The target is an HPr family phosphocarrier protein from Lentisphaerota.

Target sequence: MVAKKVVIKNRAGIHCRPSSAIMAEVDKFPDVSFELRAESGTASMHSILELLALGLQQGDEATLQATGKNEAEAIEIIAAAFEREYDFPPQN

Starting antibody Fv, numbered sequentially along each chain: VH: DVQLQESGPGLVKPSQSLSLTCTVTGYSLTSNVVLNWIRQFPGNKLEWMGYITHRGIISYNPSLKSRISITRDTSKNQFFLQLNSVTTEDTATYYCAITKSAQRYWGQGTLVTVSA VL: DIVLTQSPTIMSVSPGEKVTLTCSASSSINRNSFYWYQQKPGSSPKVWIYSTFNRASGVPARFSGSGSGTSYSLTISSMEAEDAASYFCLQEGSYPLTFGGGTKLELK

The two are predicted to dock like this:
């Protein structure tokens, strides 16, 4: 098991679209389970409902945990996905 | 203890709207949570209808998106389902449910029959 | 939508027999996103097996789960009367969330 702190960068927080994008990355590691611990609670990253229940907003901190084959590589990729911006402002 | 109770009319006529209330005790709906509606048809098939989060984020099953509305009133600790333009195919037992972290809490269900 | 298919609709077994319930998916799903629910008459469904392999609290050790990709199973090593119920598979990893059609397990 490895753990890494993440900070939510997306301006609209972790809503449906970022959740789906992050979980698509998670699914690339079928032999790794991911859990997210925040002040608001703990969530399996394999459940859309649990992830949304955390209510993560821009600037919130959470601890990502990964357990499984190649967990060290996997956690770095998933942590980057959490810290990605998904809601870009309109051009102009 | 977290408890959920569905309430509303048990009989609705075709083309009308189905409206249900879920009353929650033992947990504040202003706290981190996802509030769900699920229905179970007479053949036991279950369908996830949609949800609203404590922050007001809504998502609906695409099969229902033009007909469904999920809302809440946190001052009454309630959330609601409205399904418009119902047909006899909407006859089902309707459950409210909440997701709190890894925990799942379901109401007892309420049967709604759509009949002329 | 990911379609989960459970067959047969009804299964009758004698006490002490091994039971295997199956659920197939229309496309591959993450096994950590796969669940089994149990429902007894007059009650709402409840989580029985989560993340393919893990028994929910209070679930007897005779229950086990297995599977990956598009094929999942729930096994009861020795059927007991209290195990008679409907069992549903569910995936929570892809939107919309979808249930299998259920298998009603009866005691012969």
């Amino acid at each position: 098991m490895v753990a890494k702190k993440v900070v939510i960068k997306n301006r609209a927080g972790i809503h449906c679209r970022p959740s789906s994008a992050i979980m698509a990355e998670v699914d690339k590691f079928p032999d790794v389970s991911f859990e997210l611990r925040a002040e608001s609670g703990t969530a399996s990253m394999h459940s859309i409902l649990e992830l949304l229940a955390l209510g993560l907003q821009q600037g919130d901190e959470a601890t990502l945990q990964a357990t499984g084959k190649n967990e060290a590589e996997a956690i770095e990729i998933i942590a980057a996905a959490f810290e990605r911006e998904y809601d870009f402002p309109p051009q102009n | 203890d977290v408890q959920l109770q569905e309430s509303g009319p048990g009989l609705v006529k075709p083309s009308q709207s189905l409206s249900l209330t879920c009353t929650v005790t033992g947990y504040s709906l202003t706290s981190n949570v996802v509030l769900n509606w699920i229905r179970q048809f007479p053949g036991n098939k279950l369908e996830w209808m949609g949800y609203i989060t404590h922050r007001g984020i809504i998502s609906y099953n695409p099969s229902l998106k033009s007909r469904i509305s999920i809302t809440r009133d946190t001052s009454k600790n309630q959330f609601f389902l409205q399904l418009n333009s119902v047909t006899t195919e909407d006859t089902a037992t309707y459950y409210c449910a909440i997701t709190k972290s890894a925990q799942r809490y379901w109401g007892q269900g309420t049967l709604v029959t759509v009949s002329a | 939508d990911i379609v989960l298919t459970q067959s047969p609709t009804i299964m009758s077994v004698s006490p002490g027999e091994k039971v295997t319930l199956t659920c197939s998916a229309s496309s591959s799903i993450n096994r950590n996103s796969f669940y089994w629910y149990q429902q007894k008459p007059g009650s709402s469904p409840k989580v029985w097996i989560y993340s393919t392999f893990n028994r929910a609290s209070g679930v007897p050790a005779r229950f086990s789960g297995s599977g990956s990709g598009t094929s999942y199973s729930l096994t009861i090593s020795s059927m007991e009367a209290e195990d008679a119920a409907s069992y549903f598979c569910l995936q929570e990893g892809s939107y919309p969330l979808t249930f299998g059609g259920g298998t009603k397990l009866e005691l012969k």

All structures and effects on binding here are computed rather than measured, and they may be mistaken.

What does VH T99R do to the starting design, where this CDR-H3 threonine rests against target L49 and E50?

It is predicted to impair binding severely, and the starting design remains the current lead. The candidate has no reliable modelled pose, so its contacts are unknown. Although arginine could in principle pair with target E50, it is probably too long for the space threonine fills.

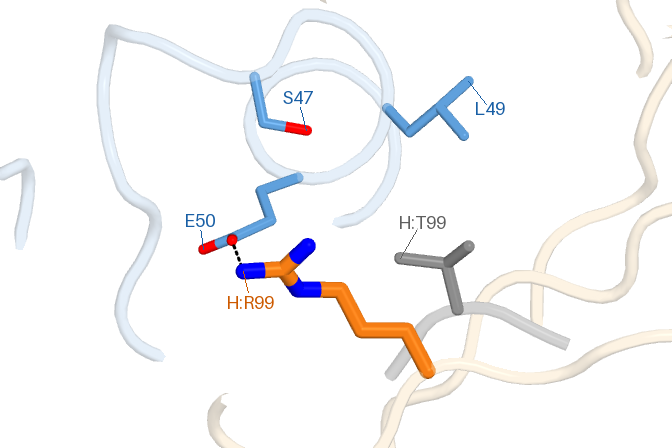
VH T99R is shown with target S47, L49 and E50, with the old side chain gray, the new one orange and target residues blue. Only one of the repeated predictions is pictured each time, with dashes for its possible hydrogen bonds; the text counts only contacts that most of the models share.

VL S33, in CDR-L1, touches target H46 and hydrogen-bonds to its backbone. How does VL S33Y fare?

The edit is predicted to impair binding greatly and is dropped. No dependable placement on the target emerges. Tyrosine keeps a hydroxyl but carries it at the end of a large ring, which likely cannot fit so near the target backbone.

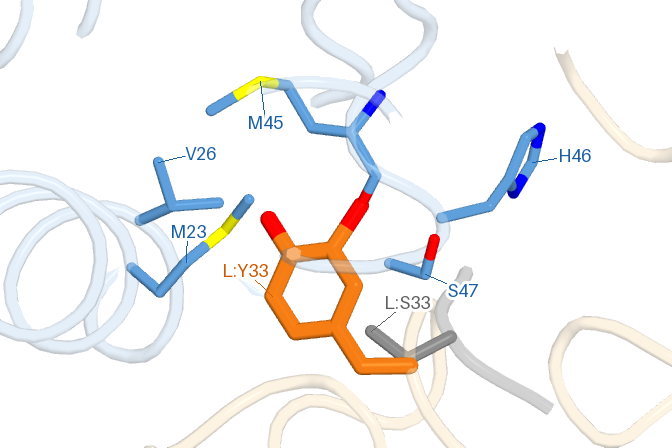
VL S33Y appears with target M23, V26, M45, H46 and S47.

VH R104, in CDR-H3, lies against target E50 and forms a salt bridge with it. What follows from VH R104K?

This is predicted to impair binding sharply, so arginine stays. The lysine makes no consistent target contact, and VH N32 loses its contacts with target S40 and its hydrogen bond to the target L54 backbone. New packing of VL N30 against target D27, and of VL Y95 against target C16, does not compensate. Positive charge alone seems insufficient: the bridge may need arginine's reach and broad guanidinium group.

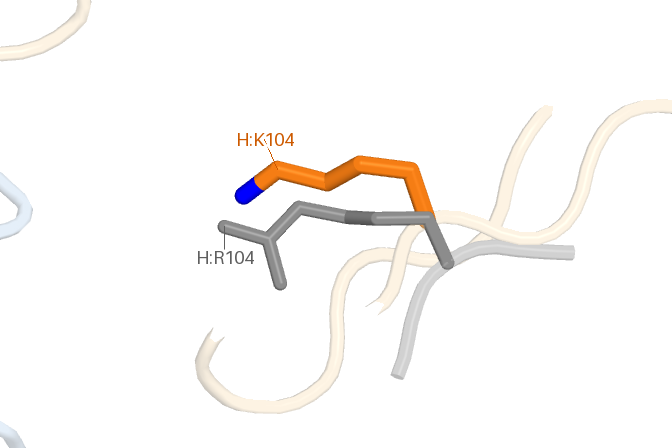
VH R104K is shown with the old binder overlaid on the new pose and no target residue near enough to draw.

What is the effect of VL N32F/L97R, given that the CDR-L1 asparagine contacts target S33 and H46, and the CDR-L3 leucine contacts target L49?

The pair is predicted to impair binding heavily and is discarded. The candidate cannot be docked with confidence. Placing a charge against the hydrophobic target L49 is a plausible cause, but the bulky phenylalanine could also contribute.

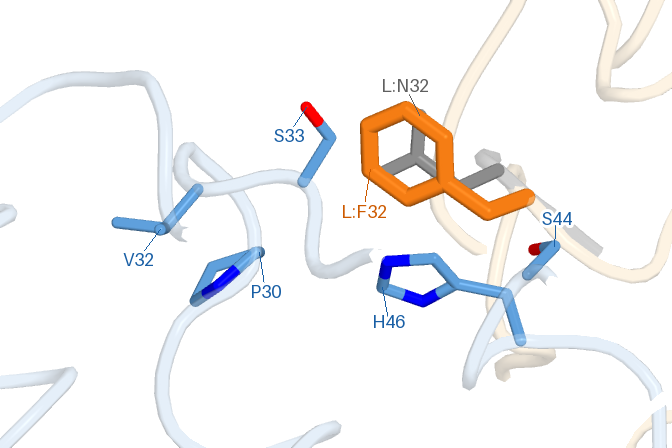
VL N32F, overlaid on the earlier pose, is shown with target P30, V32, S33, S44 and H46.

VH Y51 in CDR-H2 touches target C16, L49 and L52, while VH S101 in CDR-H3 hydrogen-bonds to the target T42 backbone. How does VH Y51L/S101K compare with the current lead?

It is predicted to impair binding by a wide margin, and neither edit is kept. The leucine reaches only target L52, and the lysine merely grazes target T42 and E50. VH T53 and H54 gain contacts, but VH N32 rearranges its hydrogen bonding and VH W48 leaves target L49. Thinner coverage of the hydrophobic patch may be responsible, though the two edits cannot be separated.

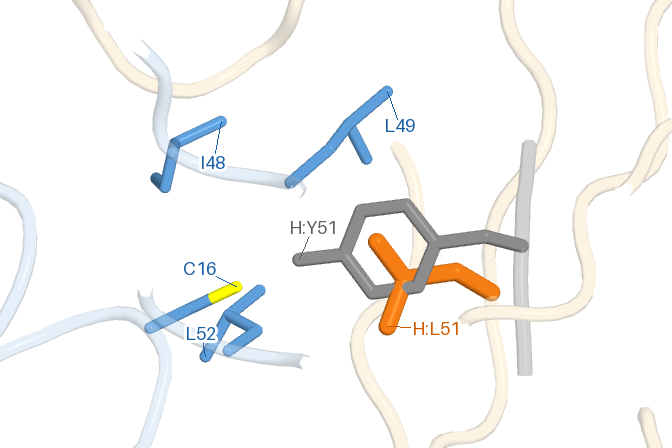
VH Y51L is drawn with target C16, I48, L49 and L52.

VH N36, in CDR-H1, only brushes target L49. What happens with VH N36H?

The edit is predicted to impair binding strongly, leaving the current lead unchanged. No trustworthy pose results, and the faint original contact does not explain so large an effect. The ring may crowd neighbouring antibody residues.

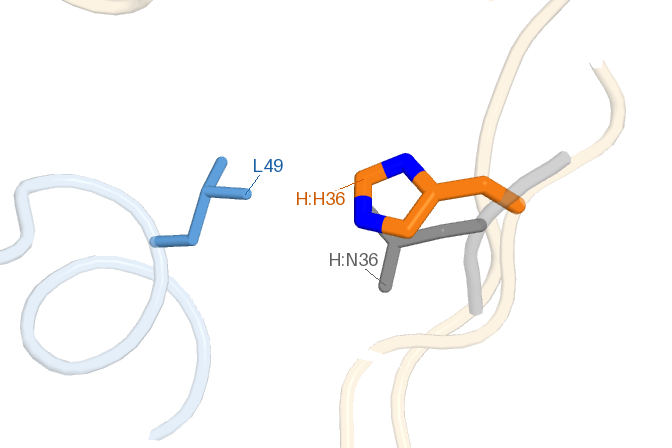
VH N36H is shown beside target L49.

In CDR-L3, VL E92 touches and hydrogen-bonds to target S47 and shares a backbone hydrogen bond with target I48, which VL Y95 just grazes. What comes of VL E92L/Y95W?

The candidate is predicted to impair binding greatly and is set aside. The leucine meets target I48 and the tryptophan meets target C16, but the hydrogen bonds at VL 92 vanish and the pose shifts. VH R55 gains a salt bridge to target D60, while VH N32, Y51 and T99 lose contacts. The polar bonds may have set the antibody's alignment in a way that hydrophobic packing cannot.

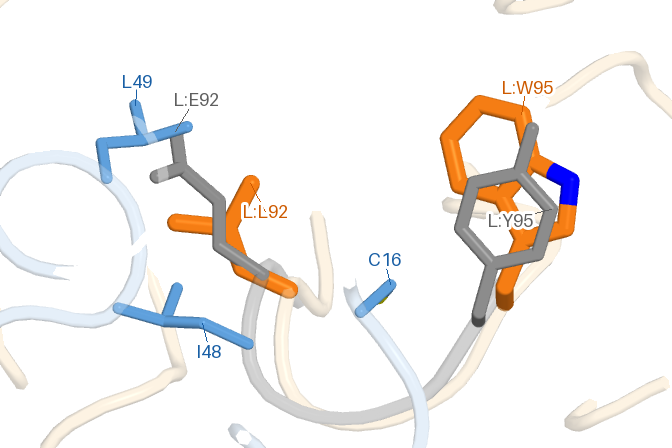
VL E92L/Y95W appears with target C16, I48 and L49, with the old binder overlaid on the new pose.

How does VH R104I with VL S33Q perform, replacing the arginine paired with target E50 and the serine bonded to the target H46 backbone?

The combination is predicted to impair binding severely and is not carried forward. Its pose is too uncertain to yield contacts. Isoleucine cannot form a salt bridge, and glutamine may be too long for the serine's site, so either edit could account for the loss.

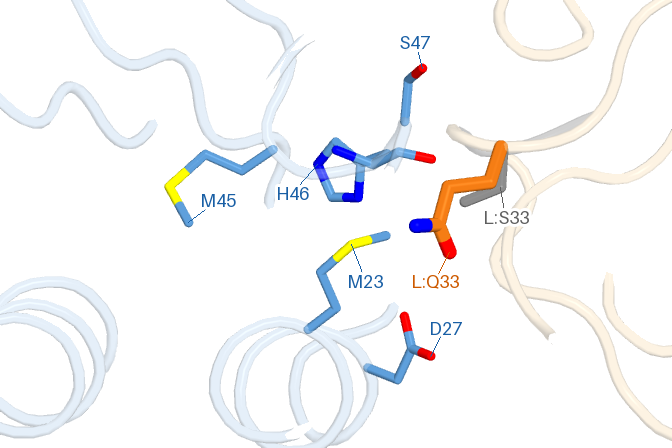
VL S33Q, overlaid on the earlier pose, is drawn with target M23, D27, M45, H46 and S47.

In CDR-L1, VL N30 hydrogen-bonds to target D27, as VL S33 does to the target H46 backbone. What does VL N30I/S33R bring?

It is predicted to impair binding steeply, and the current lead stands. No convincing bound arrangement appears. Isoleucine has no polar side chain to offer target D27, and arginine probably overfills the serine's space, but each edit's share is unknown.

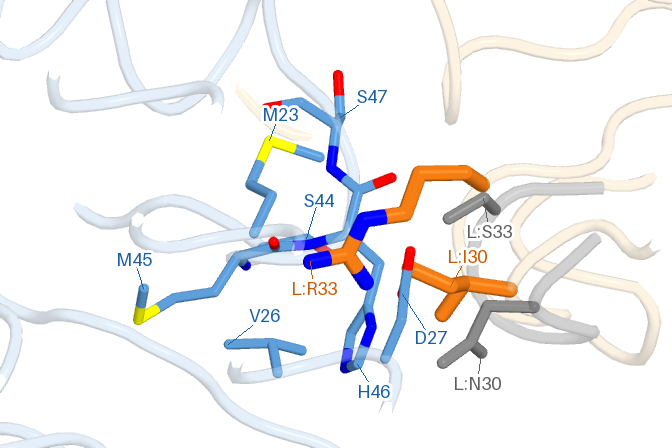
VL N30I/S33R, overlaid on the earlier pose, is shown with target M23, V26, D27, S44, M45, H46 and S47.

VH T99 sits against target L49 and E50, and VL R31 in CDR-L1 forms a salt bridge with target D31. What results from VH T99K with VL R31W?

This pairing is predicted to impair binding heavily and is rejected. The modelled pose is unreliable. Lysine may be too long at VH 99, as suspected for arginine, while tryptophan removes the charge that pairs with target D31. Either or both could matter.

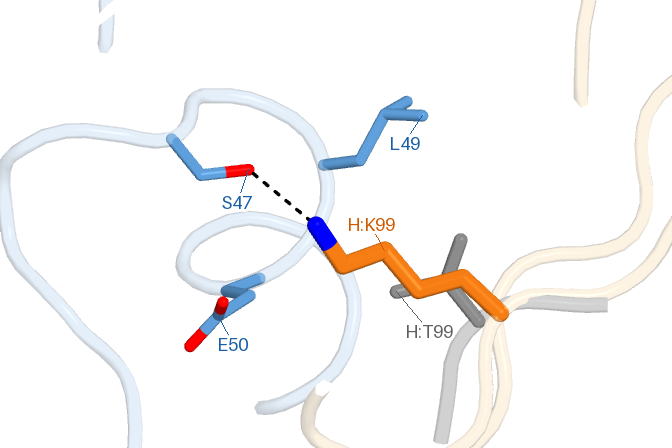
VH T99K appears with target S47, L49 and E50.

VH A102, in CDR-H3, lightly touches target T42 and E50. What happens when VH A102K accompanies VL S33Q, at the serine that bonds to target H46?

The candidate is predicted to impair binding greatly, so both edits are dropped. It finds no well-defined pose. Every candidate that enlarges VL S33 has fared badly, which casts suspicion on the glutamine without clearing the lysine.

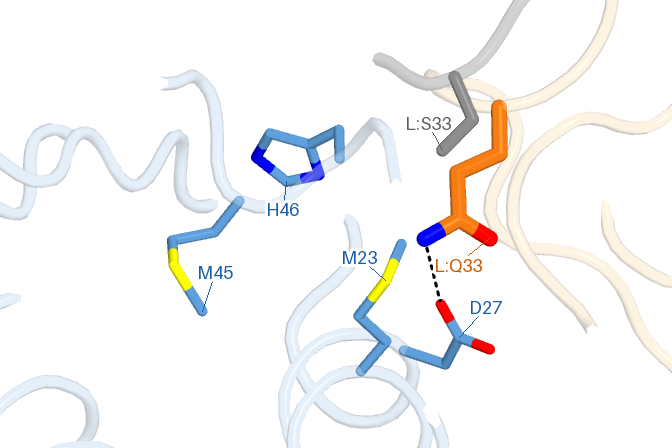
VL S33Q is shown with target M23, D27, M45 and H46.

VH I57, in CDR-H2, leans on target H15. What is the effect of VH I57D?

It is predicted to improve binding, and this candidate becomes the current lead. The aspartate only skims target H15, while VH W48 loses contact with target L49 and VH Y51 with target C16. These contacts do not explain the gain. One possibility is that a charged side chain suits a partly exposed position better than a hydrophobic one.

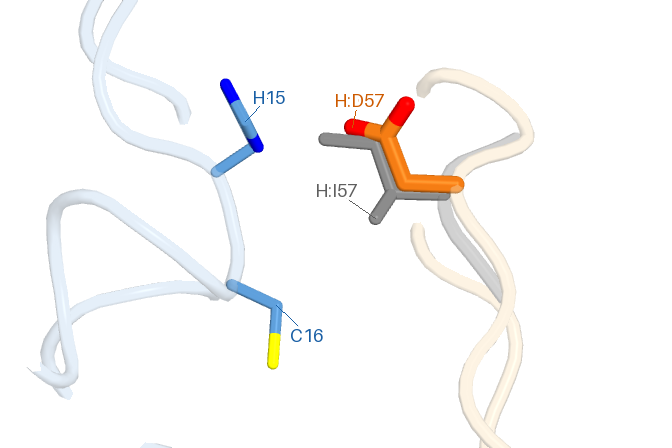
VH I57D is drawn with target H15 and C16.

In the current lead, VH N32 of CDR-H1 contacts target S40 and L54, and VH A102 grazes target T42 and E50. How does adding VH N32P/A102D turn out?

The pair is predicted to improve binding, and both edits join VH I57D in the current lead. The proline rests on target S40, and the aspartate's backbone hydrogen-bonds to that of target T42. VH S101 gives up its own bond to target T42 and settles against target G41. Proline may stiffen CDR-H1, or CDR-H3 may align better with the target strand, but neither edit can be credited alone.

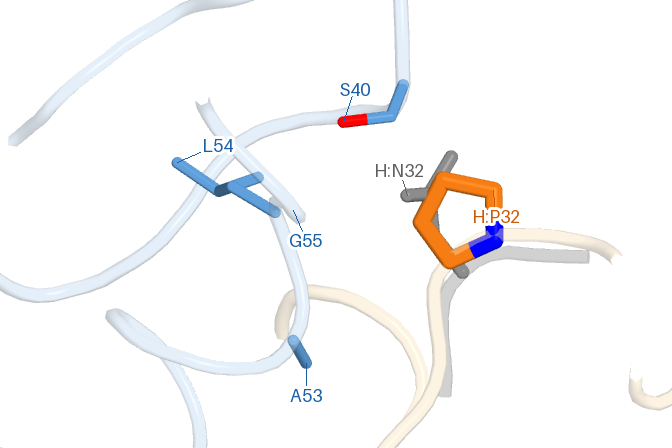
VH N32P appears with target S40, A53, L54 and G55.

VL S33 still touches target H46 and hydrogen-bonds to its backbone. What does VL S33A do?

It is predicted to impair binding, so serine is retained. Alanine keeps the packing against target H46 but loses the hydrogen bond. Taken with the larger replacements, this suggests that the site needs both a small side chain and a well-placed hydroxyl.

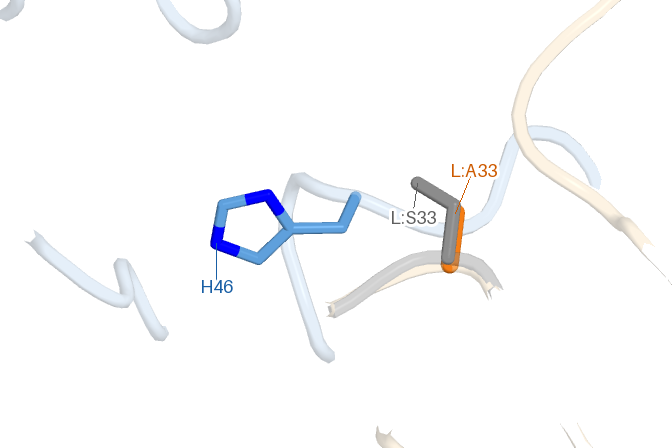
VL S33A is shown beside target H46.

VH D102 pairs with target T42 backbone to backbone. What follows from reversing its charge with VH D102R?

The edit is predicted to leave binding about the same, and the current lead keeps aspartate. Arginine forms salt bridges with target E35 and E50 and lies against target T42 and E50. The backbone pairing disappears, and VH S101 moves from target G41 back to its bond with target T42. The new bridges may simply offset the lost pairing and the cost of pulling charges out of water.

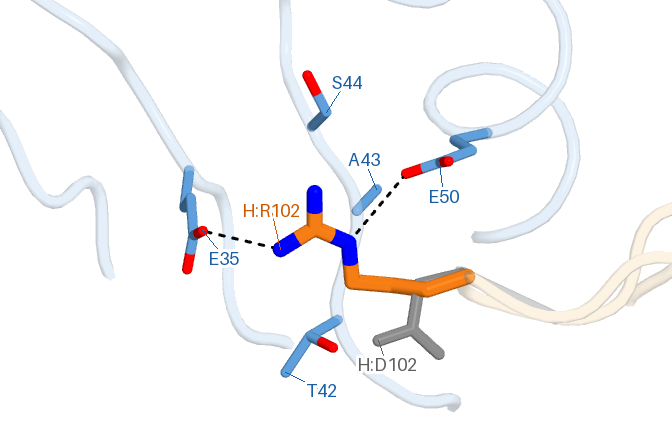
VH D102R is drawn with target E35, T42, A43, S44 and E50.

The best design overall carries VH N32P/I57D/A102D with VL unchanged. This combination is predicted to improve binding greatly over the start, and its interface is modelled with confidence.

Final sequence: VH: DVQLQESGPGLVKPSQSLSLTCTVTGYSLTSPVVLNWIRQFPGNKLEWMGYITHRGDISYNPSLKSRISITRDTSKNQFFLQLNSVTTEDTATYYCAITKSDQRYWGQGTLVTVSA VL: DIVLTQSPTIMSVSPGEKVTLTCSASSSINRNSFYWYQQKPGSSPKVWIYSTFNRASGVPARFSGSGSGTSYSLTISSMEAEDAASYFCLQEGSYPLTFGGGTKLELK

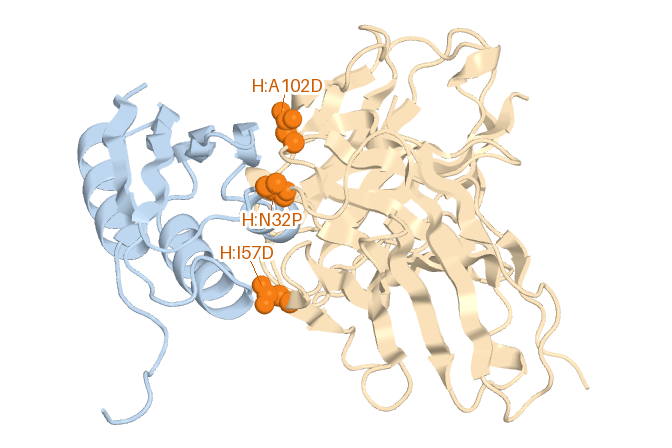
The whole final complex shows the target in pale blue and the binder in pale orange, with side chains that differ from the start as orange spheres.

The predictions favor a binder that covers the target's helical patch of I48, L49, L52 and A53 with uncharged, largely hydrophobic side chains: VH V34, Y51 and a compact T99, together with VL Y95 and L97. Around this patch they favor precise polar partners, most clearly arginine at VH 104 for target E50 and serine at VL 33 for the target H46 backbone. VL E92, N30 and R31, facing target S47, D27 and D31 respectively, also look worth keeping, although they are changed only in paired edits.

The predicted gains come from aspartate at VH 57 and from proline at VH 32 together with aspartate at VH 102, where arginine serves about equally well. The predictions argue against long, positively charged side chains next to target L49, histidine at VH 36, added bulk or a missing hydroxyl at VL 33, and replacing VH R104, even with lysine.